Q: The target is an archaeal polymerase beta nucleotidyltransferase domain-containing protein.

Target: MLKIFNDLSPFFEDCYVQFTIREYARWRKISPPTASKWLNSYARQKLLLKTKGRNMLLFSANRTNQFFIKLSQLYWFSKLTEIGLLEFLNDEFVHPLIILFGSLAKAETTKNSDVDIAIITSVKSKPETHLHIFEKKLKRNIQLFIFPSLSKIPSNLRLNILNGYVLSGKWKILP

Starting binder: DDDDDDDDDNDDEKKLIIRIVKELLEEFDDSEFQKELRLLLKLLKQPIDVQDLQKILEILLDILMKYIIKKSQR

In silico complex, binder last:
């Protein structure tokens, strides 16, 4: 995995996490001067926010930065691909359109966030027990939302799914 | 104008993109992606505005997606 994904993964996994330089150094297993250099560099690049709390400098996700949001989406795409989930879903459904939506797709991830996945396909749903292996690897629940077409998506989910991150497949105009 | 000292924020984003591209060039020896990445470096050496930088970022993100897919197939 690229250095930037390794360096920023706690901020993609929890958009509320706050690190001091020493906490980050301990987590990343690097010296405090190196951690200071990296965190301040990411803050200058607007990927992290630098704030003062409890008489310490705290570093956190900059969720209003579009590059941060897009890197977070690619981080999750990479992770979901790596554990084999996308290959599994492409094998289980006929030509599925697979979309990540919800908090992960918006870079609003918390420790308790589910992985919300919409699947547009003409087949019925599969038993959820097949997802347990992937849920264990992610340490997160996976919620599958399966629809035969765009028009069958409930109105309360439609914009969220339409604005989601396409993991596999392409949007089509389906009768 | 005073662009020489006060545009560090745009330069910092540009520097980050250059570092990512160089890391990809080192890890990714596929000749087609090498060609795309080298073109991206050439574009980043030119004077660019915010909208051009956004286009370059979108190209980089597409390349990153392709890299992730190709690495997962091995």
């Amino acid at each position: 995995m690229l250095k930037i994904f390794n360096d920023l993964s706690p901020f993609f996994e929890d958009c509320y996490v706050q690190f001091t330089i020493r906490e980050y150094a301990r987590w990343r297993k690097i010296s405090p001067p190196t951690a200071s250099k990296w965190l301040n560099s990411y803050a200058r690049q607007k990927l992290l926010l630098k704030t003062k709390g409890r008489n310490m400098l705290l570093f956190s996700a900059n969720r209003t930065n579009q590059f941060f949001i897009k890197l977070s989406q690619l981080y999750w795409f990479s992770k979901l691909t790596e554990i084999g989930l996308l290959e599994f879903l492409n094998d289980e459904f006929v030509h599925p359109l697979i979309i990540l939506f919800g908090s992960l797709a918006k870079a609003e991830t918390t420790k308790n966030s589910d992985v919300d996945i919409a699947i547009i396909t003409s087949v019925k749903s599969k038993p959820e027990t097949h997802l347990h292996i992937f849920e264990k690897k992610l340490k997160r629940n996976i919620q599958l939302f399966i629809f035969p077409s765009l028009s069958k998506i409930p109105s309360n989910l439609r914009l969220n799914i339409l604005n989601g991150y396409v993991l596999s497949g392409k949007w089509k105009i389906l009768p | 104008d005073d662009d020489d000292d006060d545009d560090d924020d745009n330069d910092d984003e540009k520097k980050l993109i250059i570092r990512i591209v160089k890391e990809l060039l080192e890890e990714f020896d596929d000749s087609e992606f090498q060609k795309e990445l080298r073109l991206l470096l050439k574009l980043l050496k030119q004077p660019i505005d915010v909208q051009d930088l956004q286009k370059i970022l979108e190209i980089l993100l597409d390349i990153l997606m392709k890299y992730i897919i190709k690495k997962s197939q091995r």

A: All structures and binding changes described here are computed, and none is measured.

Q: True or false: relative to the starting binder, E13H/E23R is predicted to favor binding.

A: False; it is predicted to disfavor binding heavily. In the binder's first helix, Glu13 has no steady contact, but Glu23 rests against the target's Leu2 and Lys3 and hydrogen-bonds to the Lys3 backbone. The variant cannot be placed with confidence. Arginine may be unable to replace that bond, though His13 could also contribute. The starting binder remains the reference.

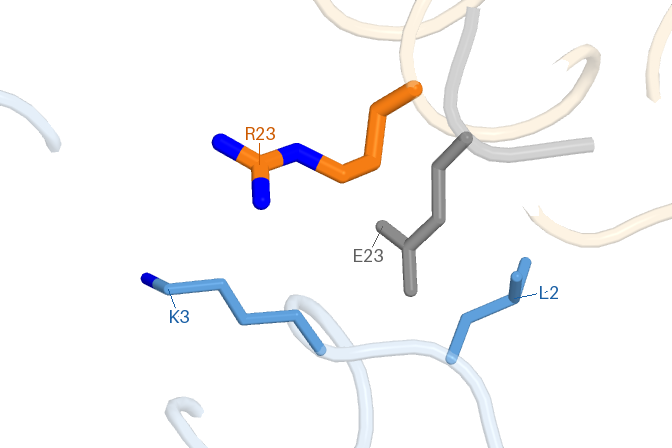
E23R near the target's Leu2 and Lys3, with the variant laid onto the earlier pose, the old side chain gray, the new one orange and target residues blue. Throughout, dashed lines are the polar contacts of just the one model drawn; the text follows the consensus of the predictions, so the two can differ.

Q: Is the I68V/K71E design predicted to bind more tightly or more loosely than the reference?

A: Far more loosely, with no reliable pose. In the binder's third helix, Ile68 lies against the target's Phe77 and Ser78, while Lys71 has no lasting partner. Valine may be too short to fill that space, but the charge reversal is not tested separately.

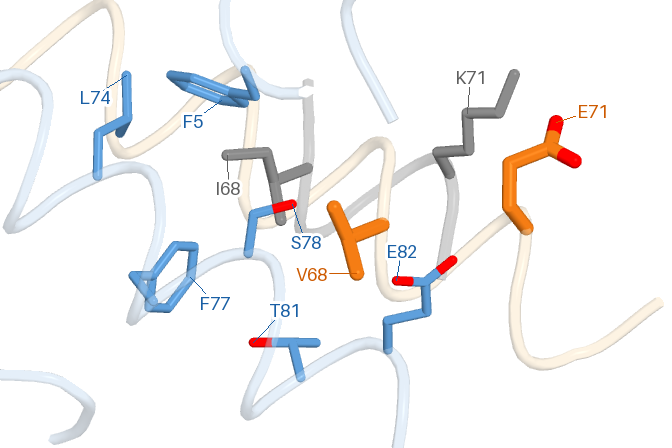
I68V/K71E with the target's Phe77, Ser78, Thr81 and Glu82.

Q: Does L61E/M65R do anything to predicted binding?

A: Yes, it strengthens it, and this design becomes the reference. Both positions are in the third helix. Glu61 keeps leucine's contacts with the target's Lys70 and Leu74, adding a salt bridge to Lys70 and a hydrogen bond to Tyr165. Arg65 keeps methionine's contact with Phe77 and hydrogen-bonds to the target's Tyr165 and the backbone of Val166 and Leu167. The binder's Ile17 also gains the target's Phe67. Long side chains with polar tips seem to preserve packing while reaching new partners, though the credit cannot be divided.

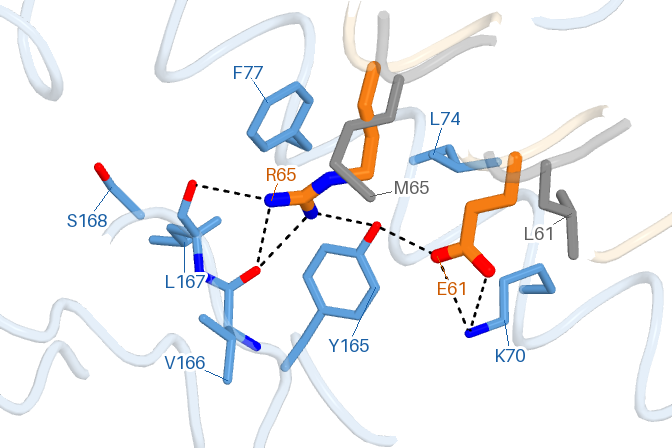
L61E/M65R with the target's Lys70, Phe77, Tyr165, Val166 and Leu167.

Q: True or false: R65I/I69S would improve on the reference's predicted binding.

A: False; it is expected to be much weaker, and no convincing complex emerges. Isoleucine cannot make the side-chain hydrogen bonds of the binder's Arg65, and serine removes much of the bulk that Ile69 sets against the target's Phe77. Either loss could matter.

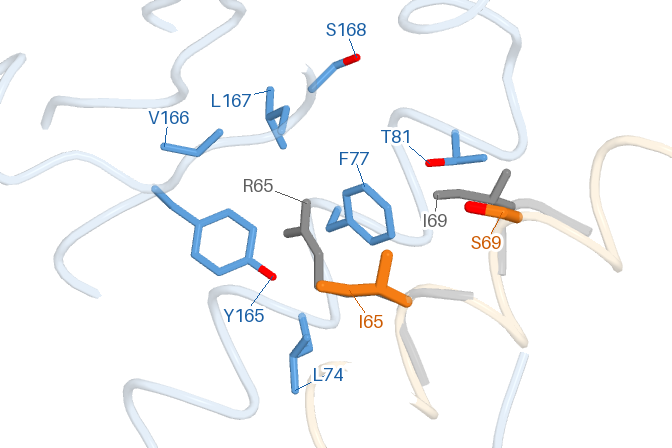
R65I/I69S with the target's Phe77, Tyr165, Val166 and Leu167.

Q: Would D9W/R65F bind more tightly or more loosely in the model?

A: Much more loosely, and its placement is uncertain. The binder's Asp9, in the first helix, only grazes the target's Lys46, so the likelier cause is trading Arg65's hydrogen bonds for a nonpolar ring. A cost from tryptophan cannot be excluded.

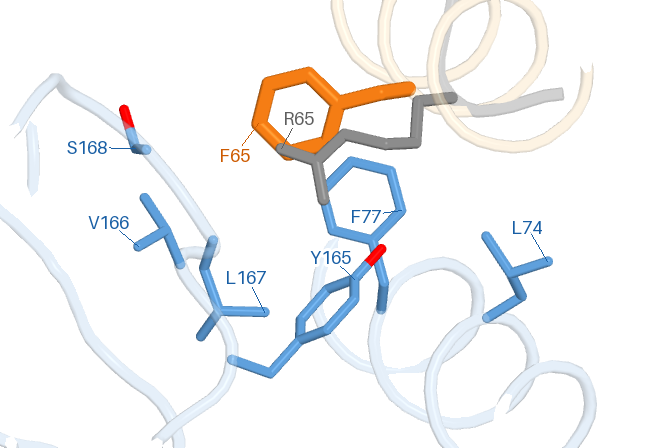
R65F with the target's Phe77, Tyr165, Val166 and Leu167.

Q: Does R65Y alone change predicted binding?

A: Yes, it weakens it severely, again leaving no trustworthy pose. Here the effect belongs to position 65. Tyrosine's rigid ring and single hydroxyl probably cannot imitate arginine, which lies along the target's Phe77 and donates several hydrogen bonds beyond it.

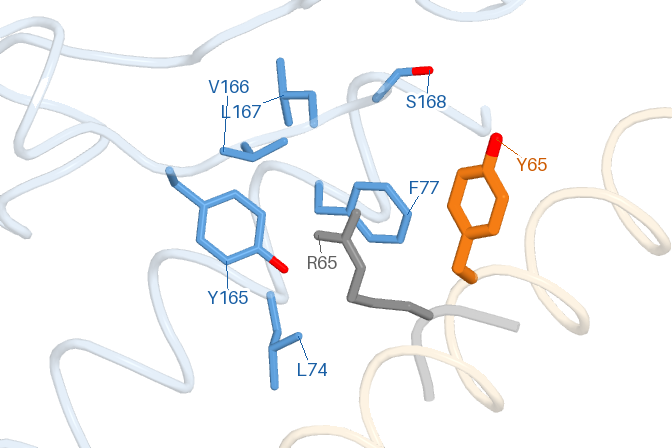
R65Y with the target's Phe77, Tyr165, Val166 and Leu167.

Q: True or false: I68L is expected to favor binding over the reference.

A: False; it is expected to disfavor it. Leucine keeps the target's Phe77 and Ser78 but loses Thr81, which isoleucine touches in the reference. New contacts elsewhere, from the binder's Arg19 to the target's Tyr42 and from the binder's Leu64 to Leu2 and Phe5, do not compensate. The two side chains are equal in size, so branching seems to matter.

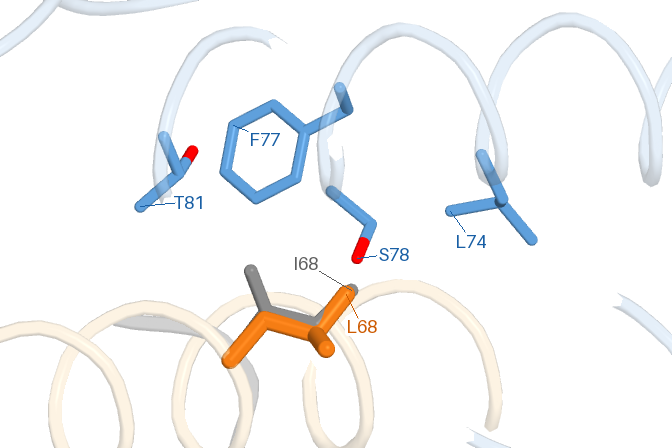
I68L with the target's Phe77, Ser78 and Thr81.

Q: Is R65V/I68Q modelled as tighter or looser?

A: Far looser, without a dependable pose. Valine lacks the reach and hydrogen bonding of the binder's Arg65, while glutamine puts a polar amide where Ile68 meets the target's Phe77, Ser78 and Thr81. Both plausibly hurt.

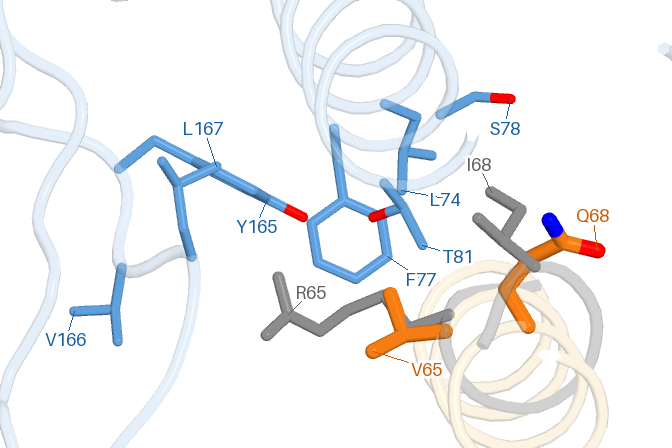
R65V/I68Q, laid onto the earlier pose, with the target's Phe77, Thr81 and Tyr165.

Q: Does L16F/E61R have any effect on computed binding?

A: Yes, it weakens it greatly. In the first helix, Phe16 keeps leucine's contacts with the target's Ile4, Gln45, Leu47 and Phe67 and adds Tyr42 and Leu71. Arg61 gives up the Lys70 salt bridge, reaching Phe77 and the backbone of Val166 and Leu167 instead. Meanwhile the binder's Arg65 loses its bonds to Tyr165 and Val166, and Ile68 leaves Phe77. The ring may crowd its site or the arginines may compete; this pair cannot say which.

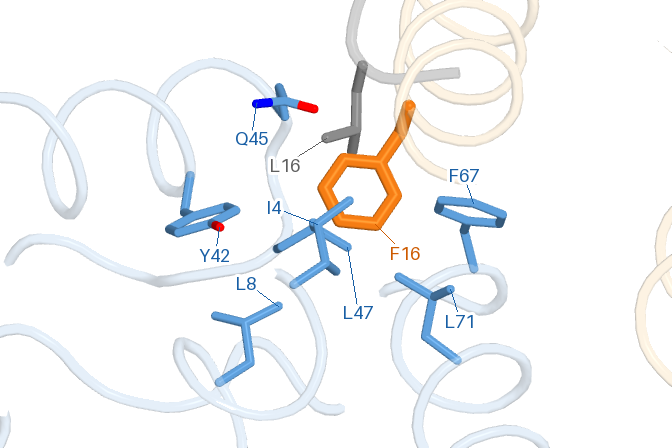
L16F with the target's Ile4, Tyr42, Gln45, Leu47, Phe67 and Leu71.

Q: True or false: E13T is predicted to help binding.

A: True, and it is carried into the new reference. The binder's Glu13 touches the target's Phe67 by this stage, and threonine does too, so the contacts do not explain the gain. A small, uncharged side chain may simply be a better neighbor for an aromatic ring.

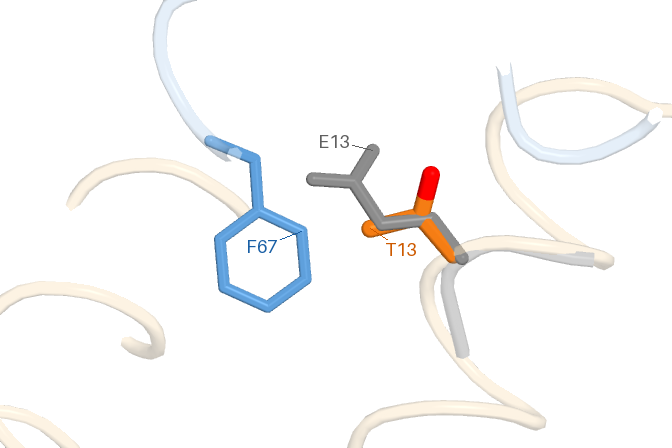
E13T with the target's Phe67.

Q: Would E23W be expected to bind more tightly or more loosely than this reference?

A: More loosely. The binder loses Glu23's contacts with the target's Leu2 and Lys3, including the backbone hydrogen bond, and tryptophan only brushes Ile4. This suggests that the site prefers a hydrogen-bond acceptor to bulk, consistent with the earlier Arg23 design.

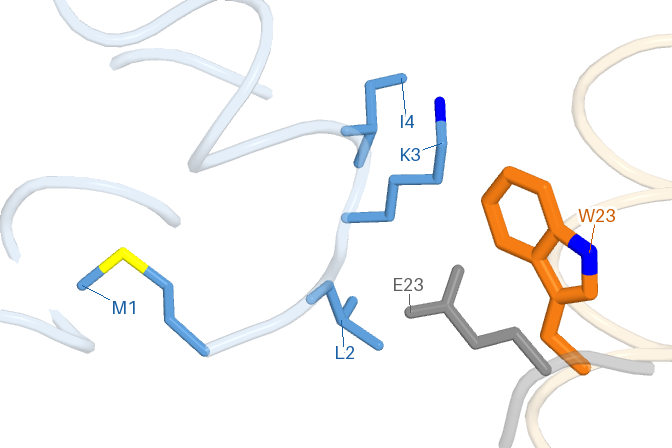
E23W with the target's Leu2, Lys3 and Ile4.

Q: Does D5E/D9E alter predicted binding at all?

A: Not really; it is about neutral, and the reference stays. The binder's position 5, in a loop, has no steady partner either way. Glu9 loses aspartate's contact with the target's Lys46, which apparently contributes little.

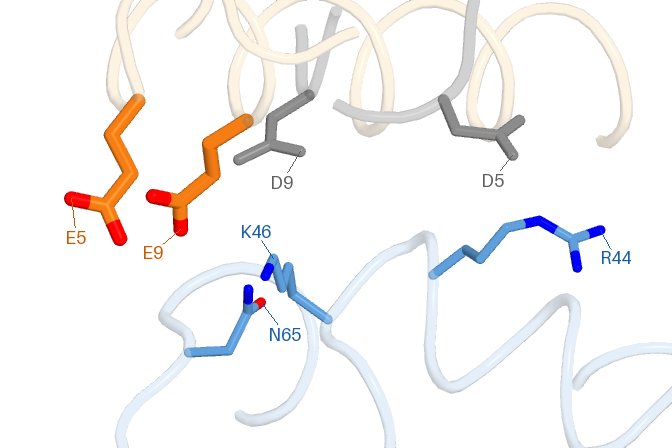
D5E/D9E with the target's Arg44, Lys46 and Asn65.

Q: True or false: L16V/E61R would favor binding in the prediction.

A: True, and it becomes the reference. The binder shifts its pose. Val16 keeps the target's Gln45 and Phe67 but releases Ile4 and Leu47. Arg61 trades its Lys70 salt bridge and Tyr165 hydrogen bond for packing on Phe77 and a bond to the Val166 backbone, while still touching Leu74 and Tyr165. The binder's Arg65 loses its bonds to Tyr165 and Val166, but Gln54 and Leu57 now engage the target's Lys70, and Ile68 reaches Glu82.

Arg61 also appears in the much weaker Phe16 design, so a smaller residue at 16 may let the helices settle around it. That is an inference, since Thr13 also differs between them.

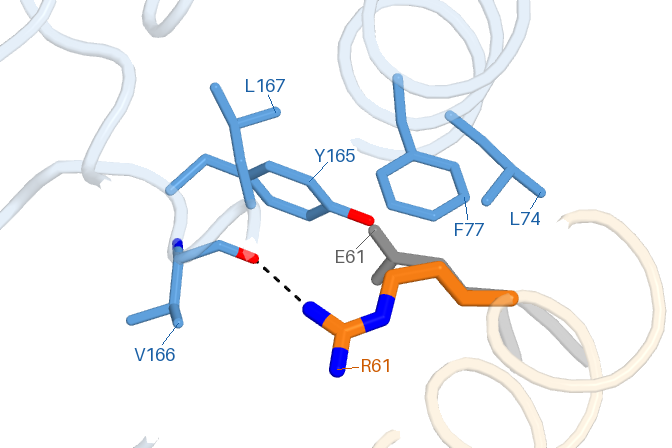
E61R with the target's Leu74, Phe77, Tyr165 and Val166, the old binder laid onto the new pose.

Q: Is L60F predicted to bind more tightly or more loosely?

A: Much more loosely. This third-helix position touches the target's Leu74 with either side chain. With phenylalanine, however, the binder's Leu64 loses Leu74, and Glu23 loses both Leu2 and its bond to the Lys3 backbone. New contacts from the binder's Arg61 to the target's Leu167 and from Leu64 to Phe5 do not make up for this. The ring probably displaces its neighbors.

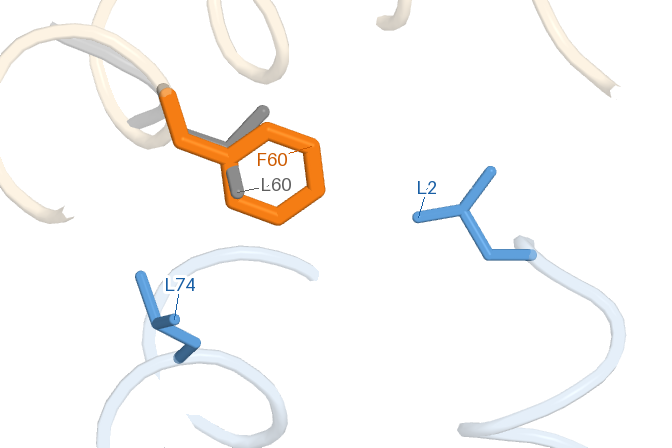
L60F with the target's Leu2 and Leu74.

Q: Does D9Q/R19E do anything to modelled binding?

A: Not really; it stays about level and is not kept. Gln9 gives up a salt bridge with the target's Lys46 and merely skims Asn65. Glu19, also in the first helix, loses arginine's faint contacts with the target's Tyr42 and Gln45. These interactions look peripheral, perhaps because water competes for them.

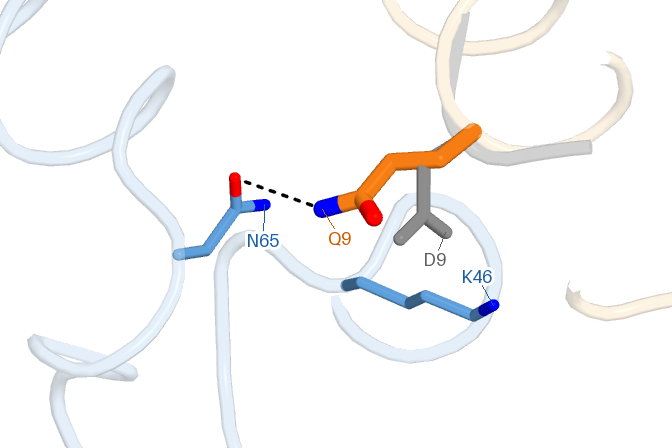
D9Q with the target's Lys46 and Asn65.

Q: True or false: Q54M/L57Y is predicted to bind better than the reference.

A: False; it is predicted to be far weaker. In the third helix, Met54 touches the target's Lys70 but cannot keep glutamine's hydrogen bond to it. Tyr57 retains leucine's contact with Lys70 and adds Leu74, and the first helix gains contacts with the target's Tyr42, Lys46 and Leu47. The lost bond or the ring's bulk may outweigh these gains, but neither replacement is isolated.

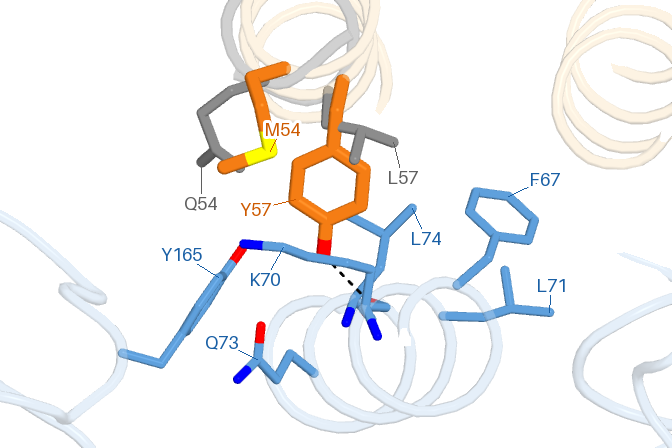
Q54M/L57Y with the target's Phe67, Lys70 and Leu74.

Q: Which design comes out best overall?

A: The one carrying E13T/L16V/L61R/M65R. It is predicted to bind far better than the starting binder, with a confidently modelled interface.

Final binder: DDDDDDDDDNDDTKKVIIRIVKELLEEFDDSEFQKELRLLLKLLKQPIDVQDLQKILEILRDILRKYIIKKSQR

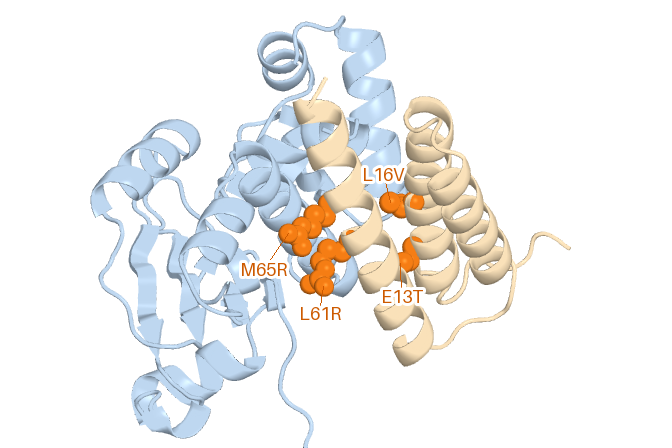
The whole final complex, with the target pale blue, the binder pale orange and side chains that differ from the start as orange spheres.

Q: What does this target want from a binder?

A: The predictions favor two helices with closely fitted side chains. On the first, they favor small Thr13 and Val16 against the target's Phe67, alongside Ile17, and Glu23 accepting a hydrogen bond from the Lys3 backbone.

On the third, they favor polar Gln54 and aliphatic Leu57 at the target's Lys70, leucines at 60 and 64 against Leu74, and Ile68 beside Ser78 and Thr81. They also favor long, flexible side chains at 61 and 65: both arginines lie on the target's Phe77, and Arg61, paired with Val16, bonds to the Val166 backbone.

They disfavor aromatic rings at binder positions 23, 60 and 65, and possibly 16 and 57, as well as short branched residues at 65 and reshaping Ile68. Positions 5, 9 and 19 appear tolerant of the polar replacements tried. Extra contacts do not ensure better predicted binding, especially when they come at the expense of existing ones.